Client: My target is a response regulator receiver domain-containing protein from Acidobacteriota: MSEIAATAPSKPRVLVADDEQVIANTLAIILNQAGFEARAVYSGEKAIECLDSFQPNMLISDVIMTGMTGIEAAIATRAKMPNCKILLFSGQAATADLLEKARALGHEFEILAKPVHPTDLLAKLRS

The starting binder is this antibody Fv: VH: EVQLVQSGAEVKKPGESLKISCKGSGYDFIRYYIGWVRQMPGKGLEWMGIISQRVPLIRYSPSFQGQVTISADKSITTAYLQWSSLKASDTAMYYCARLEVFFDLYYDYWGQGTLVTVSS VL: DIVMTQTPLSSPVTLGQPASISCRSSQSLLASTGNNYLSWLQQRPGQPPRLLIYKASNRFSGVPDRFSGSGAGTDFTLKISRVEAEDVGVYYCMQLIQVPFTFGGGTKVEIK

Here is the predicted structure of the unmutated complex.
């Protein structure tokens, strides 16, 4: 009997980071209704603080946030939880420049273009 | 004013350990990466690696992976370069440098260098 | 790793005359954003390196306007329009498009 299926969570845990609280909360509600266990946080710093207690399978983060960027949070998350799937929301020219600098440091991330549509988000998380 | 002040010159024997320091001041230490660069006598510059305190990240050049340890203590705004067992071939000048990553991508400020002499 | 090749190895110049230093990379330094991640550094005798040029052509703060950078992709040039005594030293190109970051072998500028 394969242990791989037995070790997969029946309800994948998703951490949603966005300093726009309405957006983070709305996405978390949509994900909770779609069979995920989702938690909203409103900063990159809080996302990192939650890693030990929440143990997310997936991190979804806006790139541009007050304080720690979503790229920085993603780098820290990958270092601590290499199997965590990471998806960044990107929709600005300055975002492209930040992603290139991260790439120069050896970090590439999966991007979802803004505006974020729930069906596209769910497809990315389930793929 | 931004300053990177390195620890003083070291004269060591092969097999000894060593930890040299780079203290940053005049800026938000955790916002920048600190890189280490080796310059062997009469030779060019070699990138050794970088450390960030904002995200838990250390990257080594493949040539230096396993040869040195890069670390930092953000409470005293100091980065470190460390050998567990020095070799004569470690004789070199070692520079720390601040990597700007927020507005651009470049090494903008450099420490004065630490000369390490390992005599057999 | 990206190999950075500088020419010439040594550039003796007469005071007040121009100097030109070439840097070639084994891979393109051009990012999809249009930026070329190439820096030029100056190391005067007995001193640490000093940033002159970033992103191929941008002069860093406090760098005299006699220094200029040009080029794109794999081929870059540093020019000193009128060499002064204080410009003696070794000049390095450095790529920052990807880790491990790498330097050229250096070009020594000296007064003849």
């Amino acid at each position: 009997m394969s242990e791989i299926a037995a070790t997969a969570p029946s309800k994948p845990r998703v951490l949603v980071a966005d300093d726009e609280q309405v957006i983070a909360n709305t996405l978390a509600i949509i994900l909770n209704q779609a069979g995920f266990e989702a938690r909203a946080v409103y900063s990159g710093e809080k996302a990192i603080e939650c890693l030990d207690s929440f143990q997310p399978n997936m991190l979804i983060s806006d790139v541009i946030m007050t304080g720690m960027t979503g790229i920085e949070a993603a780098i820290a998350t990958r270092a601590k939880m290499p199997n965590c799937k990471i998806l960044l929301f990107s929709g600005q020219a300055a975002t492209a420049d930040l992603l290139e600098k991260a790439r120069a440091l050896g970090h590439e991330f999966e991007i979802l273009a803004k505006p974020v549509h729930p069906t596209d988000l769910l497809a990315k998380l389930r793929s | 004013e931004v300053q990177l002040v390195q620890s003083g010159a070291e004269v060591k024997k092969p097999g000894e350990s060593l930890k040299i320091s780079c203290k940053g001041s005049g800026y938000d230490f955790i916002r920048y990466y600190i890189g280490w660069v080796r310059q062997m006598p009469g030779k060019g510059l070699e990138w050794m690696g970088i450390i960030s305190q904002r995200v838990p990240l250390i990257r080594y050049s493949p040539s230096f992976q396993g040869q040195v340890t890069i670390s930092a203590d953000k409470s005293i705004t100091t980065a470190y370069l460390q050998w567990s067992s020095l070799k004569a071939s470690d004789t070199a000048m070692y520079y720390c440098a601040r990597l700007e990553v927020f507005f651009d991508l470049y090494y903008d400020y450099w420490g004065q260098g630490t000369l390490v002499t390992v005599s057999s | 790793d990206i190999v950075m090749t500088q020419t010439p190895l040594s550039s003796p110049v007469t005071l007040g005359q121009p100097a030109s230093i070439s840097c070639r990379s084994s891979q393109s330094l051009l990012a999809s954003t249009g930026n070329n991640y190439l820096s030029w550094l100056q190391q005067r005798p007995g001193q640490p390196p000093r940033l002159l040029i970033y992103k191929a052509s941008n002069r860093f703060s406090g760098v005299p306007d006699r220094f200029s950078g040009s080029g794109a992709g794999t081929d870059f040039t540093l020019k000193i329009s009128r060499v002064e005594a204080e410009d003696v030293g070794v000049y390095y190109c450095m790529q920052l498009i990807q880790v491990p970051f790498t330097f050229g072998g250096g070009t020594k500028v000296e007064i003849k």

How does it sit?

Consultant: The structures and outcomes here all come from computation, not from measured affinities. Numbering is sequential along each chain; binder residues carry VH or VL, and the rest are the target's.

VH R54 makes a salt bridge with E72, beside VH V55. The CDR-H3 backbone hydrogen-bonds to K101, and CDR-L1 lies over E100. VH Y33, VL V99 and VL F101 gather around target L105.

Client: VH V55 rests against E72, I75 and A76, and VL V99 shares a backbone hydrogen bond with A104 besides touching target L105. Does VH V55I with VL V99L improve binding over the start?

Consultant: No, predicted binding declines. No reliable pose emerges to explain it. Each swap adds just one carbon, so at least one site may be a tight fit.

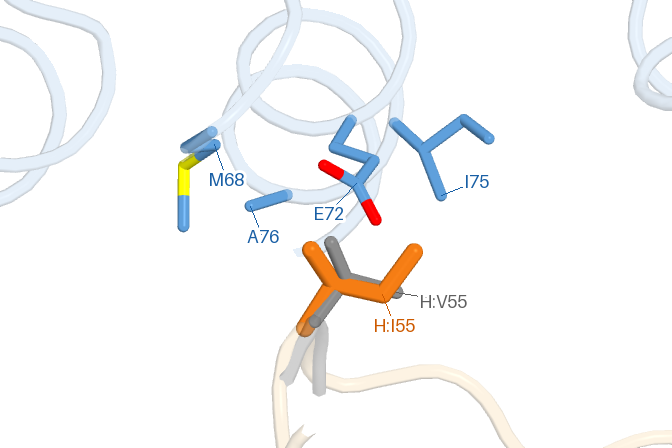
VH V55I, with the old side chain gray, the new one orange, and target M68, E72, I75 and A76 blue. In every panel, a dashed line is a polar contact in that particular model; the description keeps to bonds found in a majority of the models.

Client: VL A31 lies against E100. How does VL A31H, with VL V99I at the contact with target A104 and L105, alter recognition?

Consultant: Modelled recognition worsens sharply, and the new contacts are uncertain. Crowding by either larger side chain is plausible. The start remains the current lead.

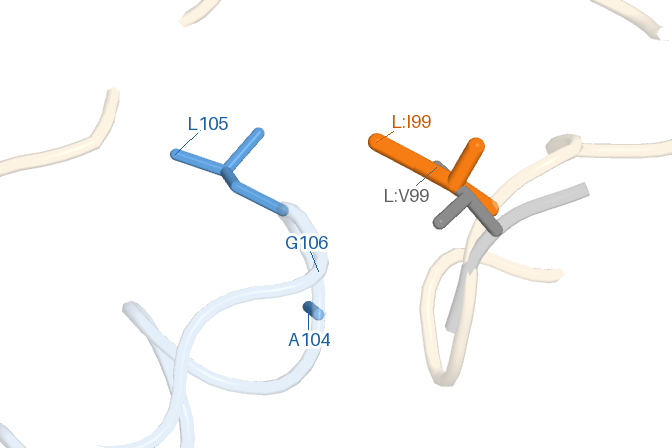
VL V99I beside target A104, L105 and G106.

Client: VH F103 only grazes K101, as VL I97 does A104. Is the variant with VH F103Y and VL I97L an improvement?

Consultant: No, predicted binding is neither better nor worse. Both new residues keep those faint contacts, so these conservative swaps probably have little to act on.

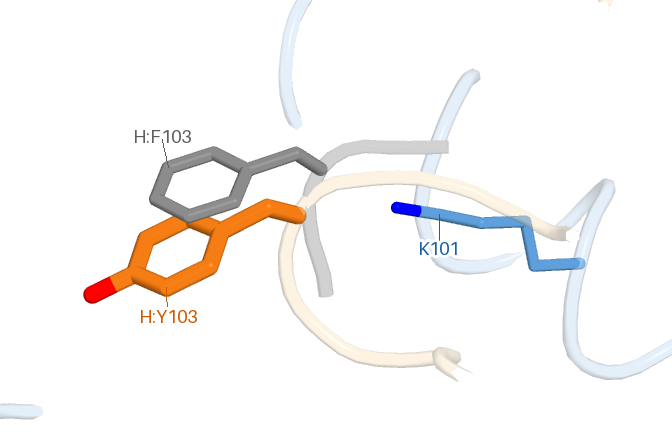
VH F103Y beside target K101.

Client: True or false: VL I97Y alone, replacing that isoleucine at the edge of A104, changes binding very little.

Consultant: False; predicted binding improves, and this becomes the current lead. The tyrosine lies against R103 and hydrogen-bonds to it through its own backbone. An aromatic ring suits arginine's flat side chain, and the gain apparently outweighs a lost hydrogen bond from VH R59 to the backbone of target L105.

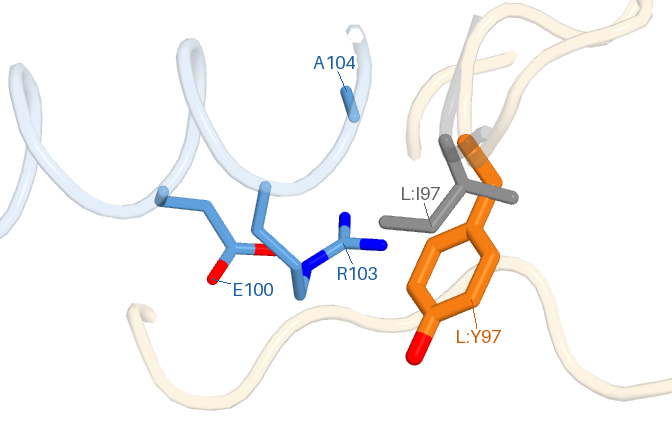
VL I97Y with target E100, R103 and A104.

Client: VH R59 now just brushes target L105, G106 and H107, while VL A31 still meets E100. Does VH R59V with VL A31L bind better than the current lead?

Consultant: No, predicted binding declines steeply. The valine only skims target L105. The leucine rests on E100, which gains hydrogen bonds from VL T33, VL N35 and VL Y37, but VL T33 leaves A96. These contacts don't readily explain so large a drop.

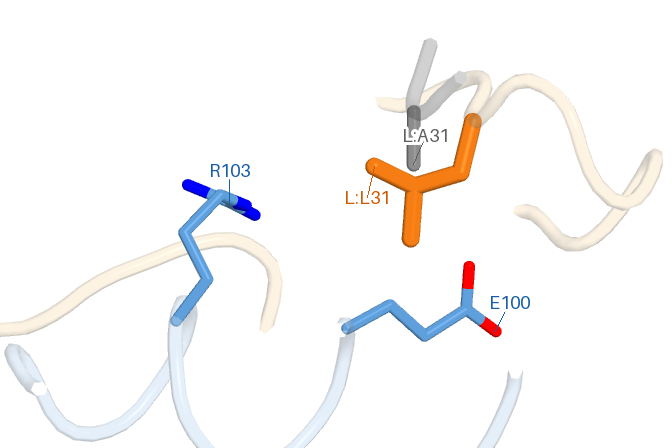
VL A31L with target E100 and R103.

Client: VH Y33 sits against target L105, and VL Y97 holds R103. How does VH Y33W with VL Y97L alter recognition?

Consultant: It is predicted to worsen greatly, with no dependable pose. Leucine presumably gives up the ring's contact with R103, and tryptophan may be too bulky beside target L105, but their effects can't be separated.

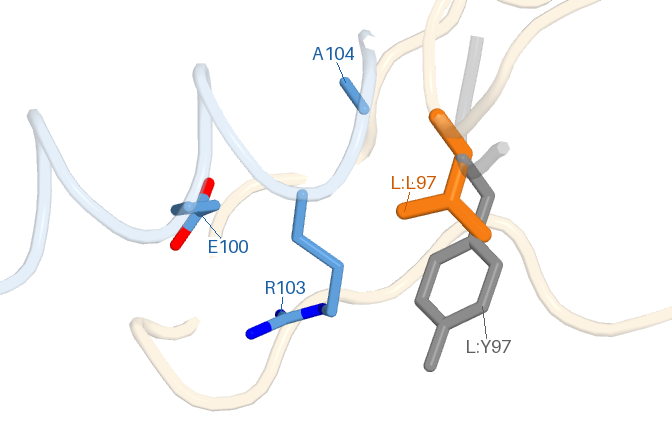
VL Y97L with target E100, R103 and A104.

Client: VH R54 pairs with E72 and hydrogen-bonds to the G67 backbone, and VH L105 leans on K101. Is VH R54I with VH L105W an improvement?

Consultant: No, a large predicted regression, and the binder's placement is uncertain. Isoleucine can supply neither the salt bridge nor a side-chain hydrogen bond, a likely cost, though the tryptophan may also fit badly.

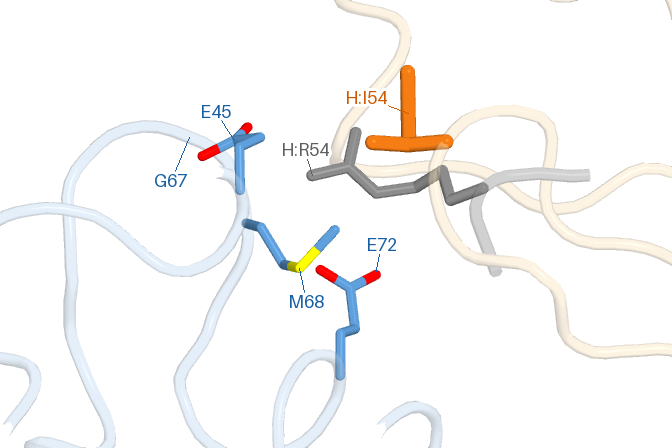
VH R54I with target E45, G67, M68 and E72.

Client: VH I50 has only a glancing contact with target L105. True or false: VH I50A, with VH L105Y replacing the leucine against K101, changes binding very little.

Consultant: False; computed binding deteriorates badly, leaving no trustworthy pose. Both variants with an aromatic in place of VH L105 fare poorly, hinting at limited room, although here alanine could also leave a cavity.

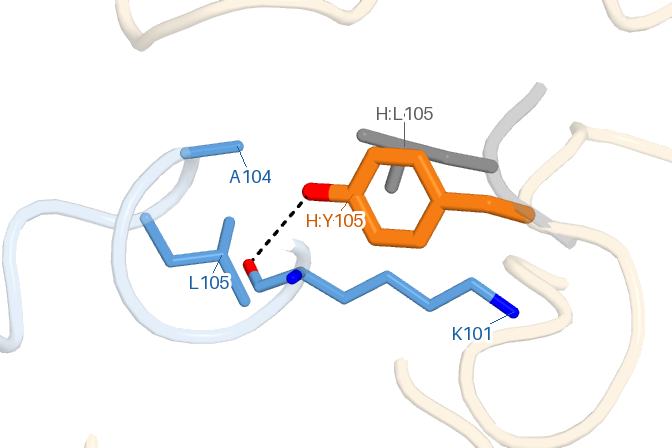
VH L105Y with target K101, A104 and L105.

Client: Take VH F103Y, at the fringe of K101, with VL Y97F, at the R103 contact. Does this variant bind better than the current lead?

Consultant: No, predicted binding is on a par, so the current lead stays. VH Y103 remains peripheral, and VL F97 keeps both the packing and the backbone hydrogen bond with R103. That suggests the ring matters more than its hydroxyl.

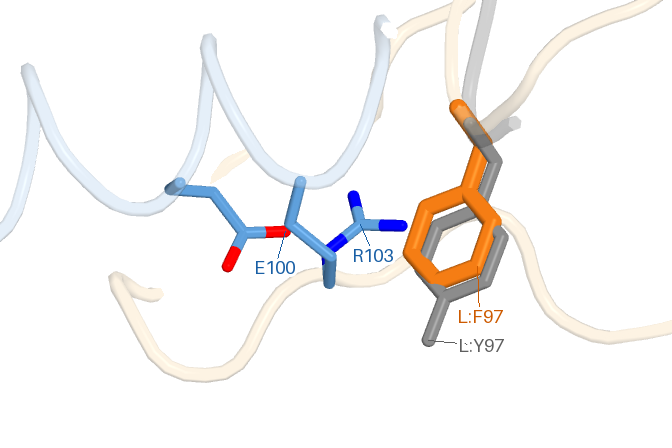
VL Y97F with target E100 and R103.

Client: VH D104 hardly reaches K101. How does VH D104Y, with VL Y97E replacing the ring on R103, alter recognition?

Consultant: Modelled recognition is far worse, and no pose is convincing. Glutamate could in principle pair with arginine, but it lacks the ring's broad surface. Replacing the aspartate might also disturb CDR-H3.

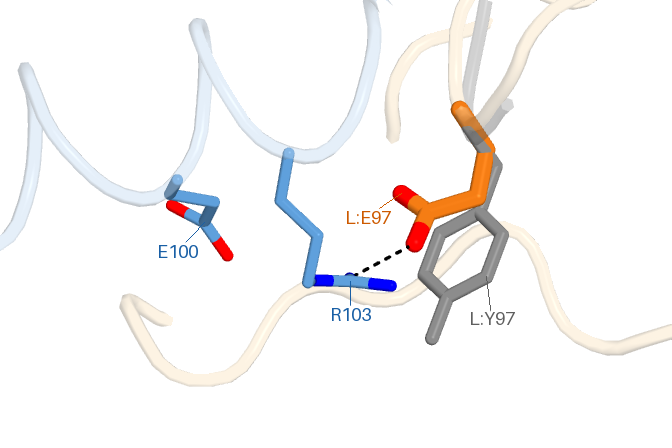
VL Y97E with target E100 and R103.

Client: In the current lead, VL S32 only skims E100, as VH F103 does K101. Is VH F103D with VL S32P an improvement?

Consultant: Yes, a predicted improvement, and both swaps carry forward. The new residues still make little contact themselves. However, VL T33 and VL Y37 gain hydrogen bonds to E100, while VH V101 loses its backbone bond to K101. Proline may steady CDR-L1, and aspartate may suit the nearby lysine's charge; neither can take the credit alone.

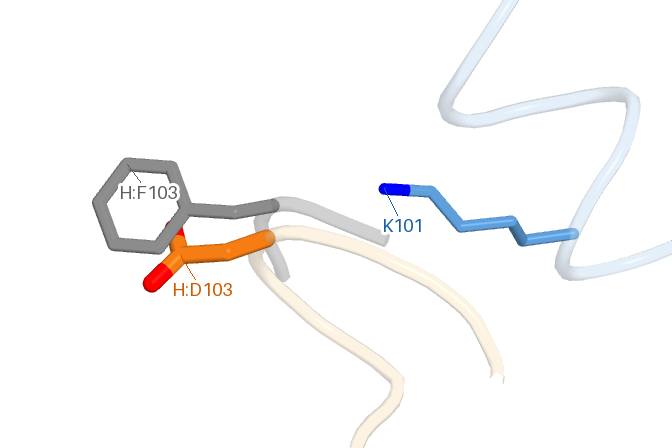
VH F103D beside target K101.

Client: VH P56 rests on A76, and the VH F102 backbone hydrogen-bonds to K101. True or false: VH P56S with VH F102R changes binding very little.

Consultant: False; predicted binding improves, making this the current lead. The arginine keeps the backbone bond and adds a salt bridge to E72, and VH V101 regains its bond to K101. The serine merely brushes A79. The new charge pair is a plausible reason, though serine could contribute by relaxing its loop.

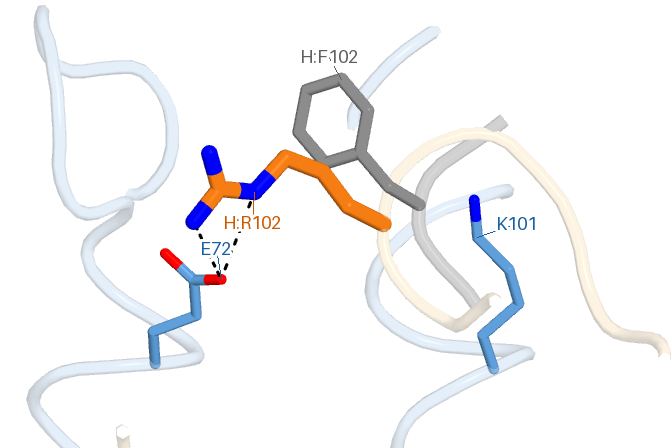
VH F102R with target E72 and K101.

Client: VL P32 grazes E100, and VL V99 bonds to A104 and nestles against target L105. Does VL P32L with VL V99W improve on the current lead?

Consultant: No, predicted binding declines. The leucine stays marginal, while the tryptophan keeps the backbone bond but loses the packing on target L105. VH Y33 loses that contact too, and the VH V101 bond to K101 goes. The large ring may disrupt this hydrophobic cluster, and removing the proline may add to the cost.

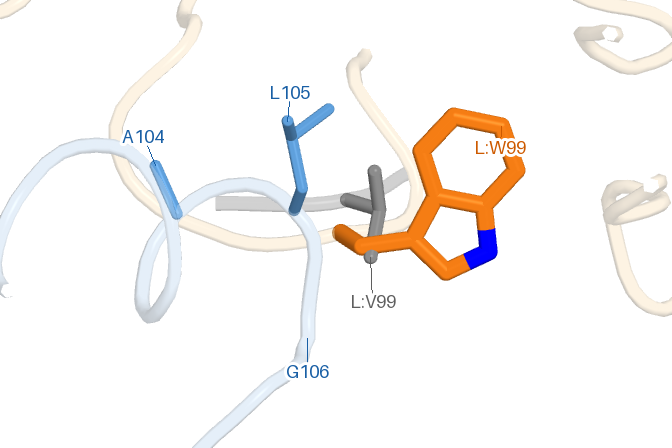
VL V99W with target A104, L105 and G106.

Client: VH V55 fits against E72, I75 and A76, and VH D104 sits at the edge of K101. How does VH V55Y with VH D104E alter recognition?

Consultant: It worsens in the prediction. The glutamate stays peripheral, and the tyrosine contacts M68 and A76. VH L57 gains contact with A79 and VH R59 bonds to the G106 backbone, but VH R54 loses its hold on E72, salt bridge included, and VH V101 its bond to K101. The tyrosine may be pushing its neighbour off E72.

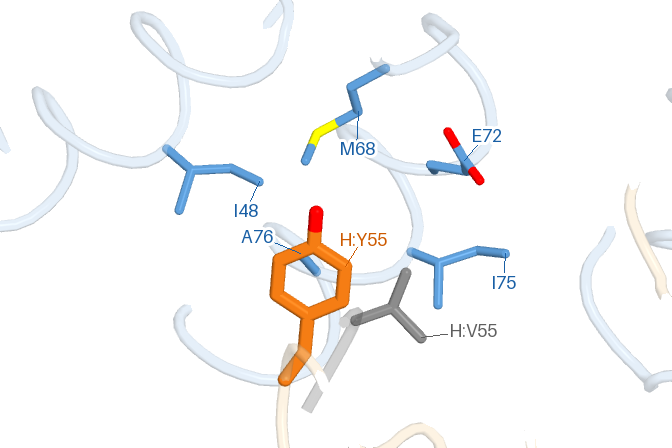
VH V55Y with target M68, E72, I75 and A76.

Client: VH I30 has no consistent contact with the target. Is VH I30T an improvement?

Consultant: No, expected binding is about the same, so the swap isn't kept. Threonine makes no steady contact either, which probably explains it. The VH V101 bond to K101 drops out at no evident cost.

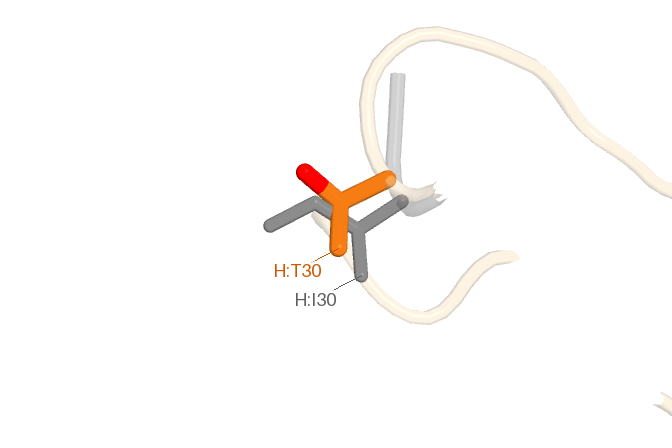
VH I30T, with no target residue near enough to draw.

Client: Which design is best overall?

Consultant: The one carrying VH P56S, VH F102R, VH F103D, VL S32P and VL I97Y. Its predicted binding is far better than the start's, with moderate confidence in the modelled interface. Its sequence is: VH: EVQLVQSGAEVKKPGESLKISCKGSGYDFIRYYIGWVRQMPGKGLEWMGIISQRVSLIRYSPSFQGQVTISADKSITTAYLQWSSLKASDTAMYYCARLEVRDDLYYDYWGQGTLVTVSS VL: DIVMTQTPLSSPVTLGQPASISCRSSQSLLAPTGNNYLSWLQQRPGQPPRLLIYKASNRFSGVPDRFSGSGAGTDFTLKISRVEAEDVGVYYCMQLYQVPFTFGGGTKVEIK

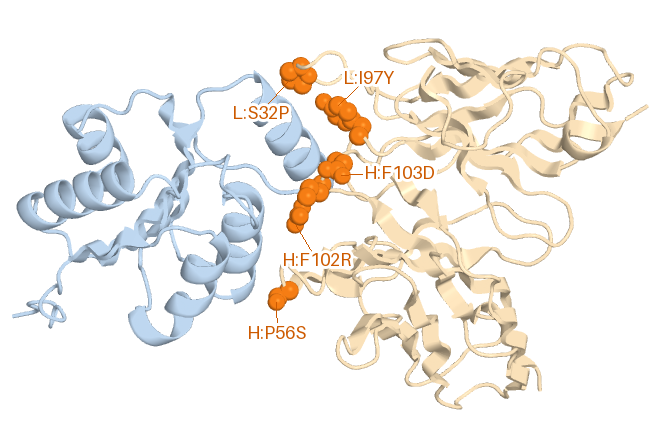
The final complex, with the target pale blue, the binder pale orange, and side chains that differ from the start as orange spheres.

Client: What does this target want from a binder?

Consultant: The predictions favor arginines at VH 54 and VH 102 to pair with E72, and a tyrosine or phenylalanine at VL 97 against R103. E100 takes hydrogen bonds from polar VL T33, VL N35 and VL Y37, while K101 meets the CDR-H3 backbone and VH L105. Target L105 suits a hydrophobic surround of VH Y33, VH V101, VL V99 and VL F101. Proline at VL 32 and aspartate at VH 103 are favored as a pair, despite little direct contact.

They argue against losing the VL 97 ring or the arginines at VH 54 and VH 59, and against enlarging VH Y33, VH V55, VH L105, VL A31 or VL V99. Most of those warnings rest on paired swaps, so each is tentative for any single position.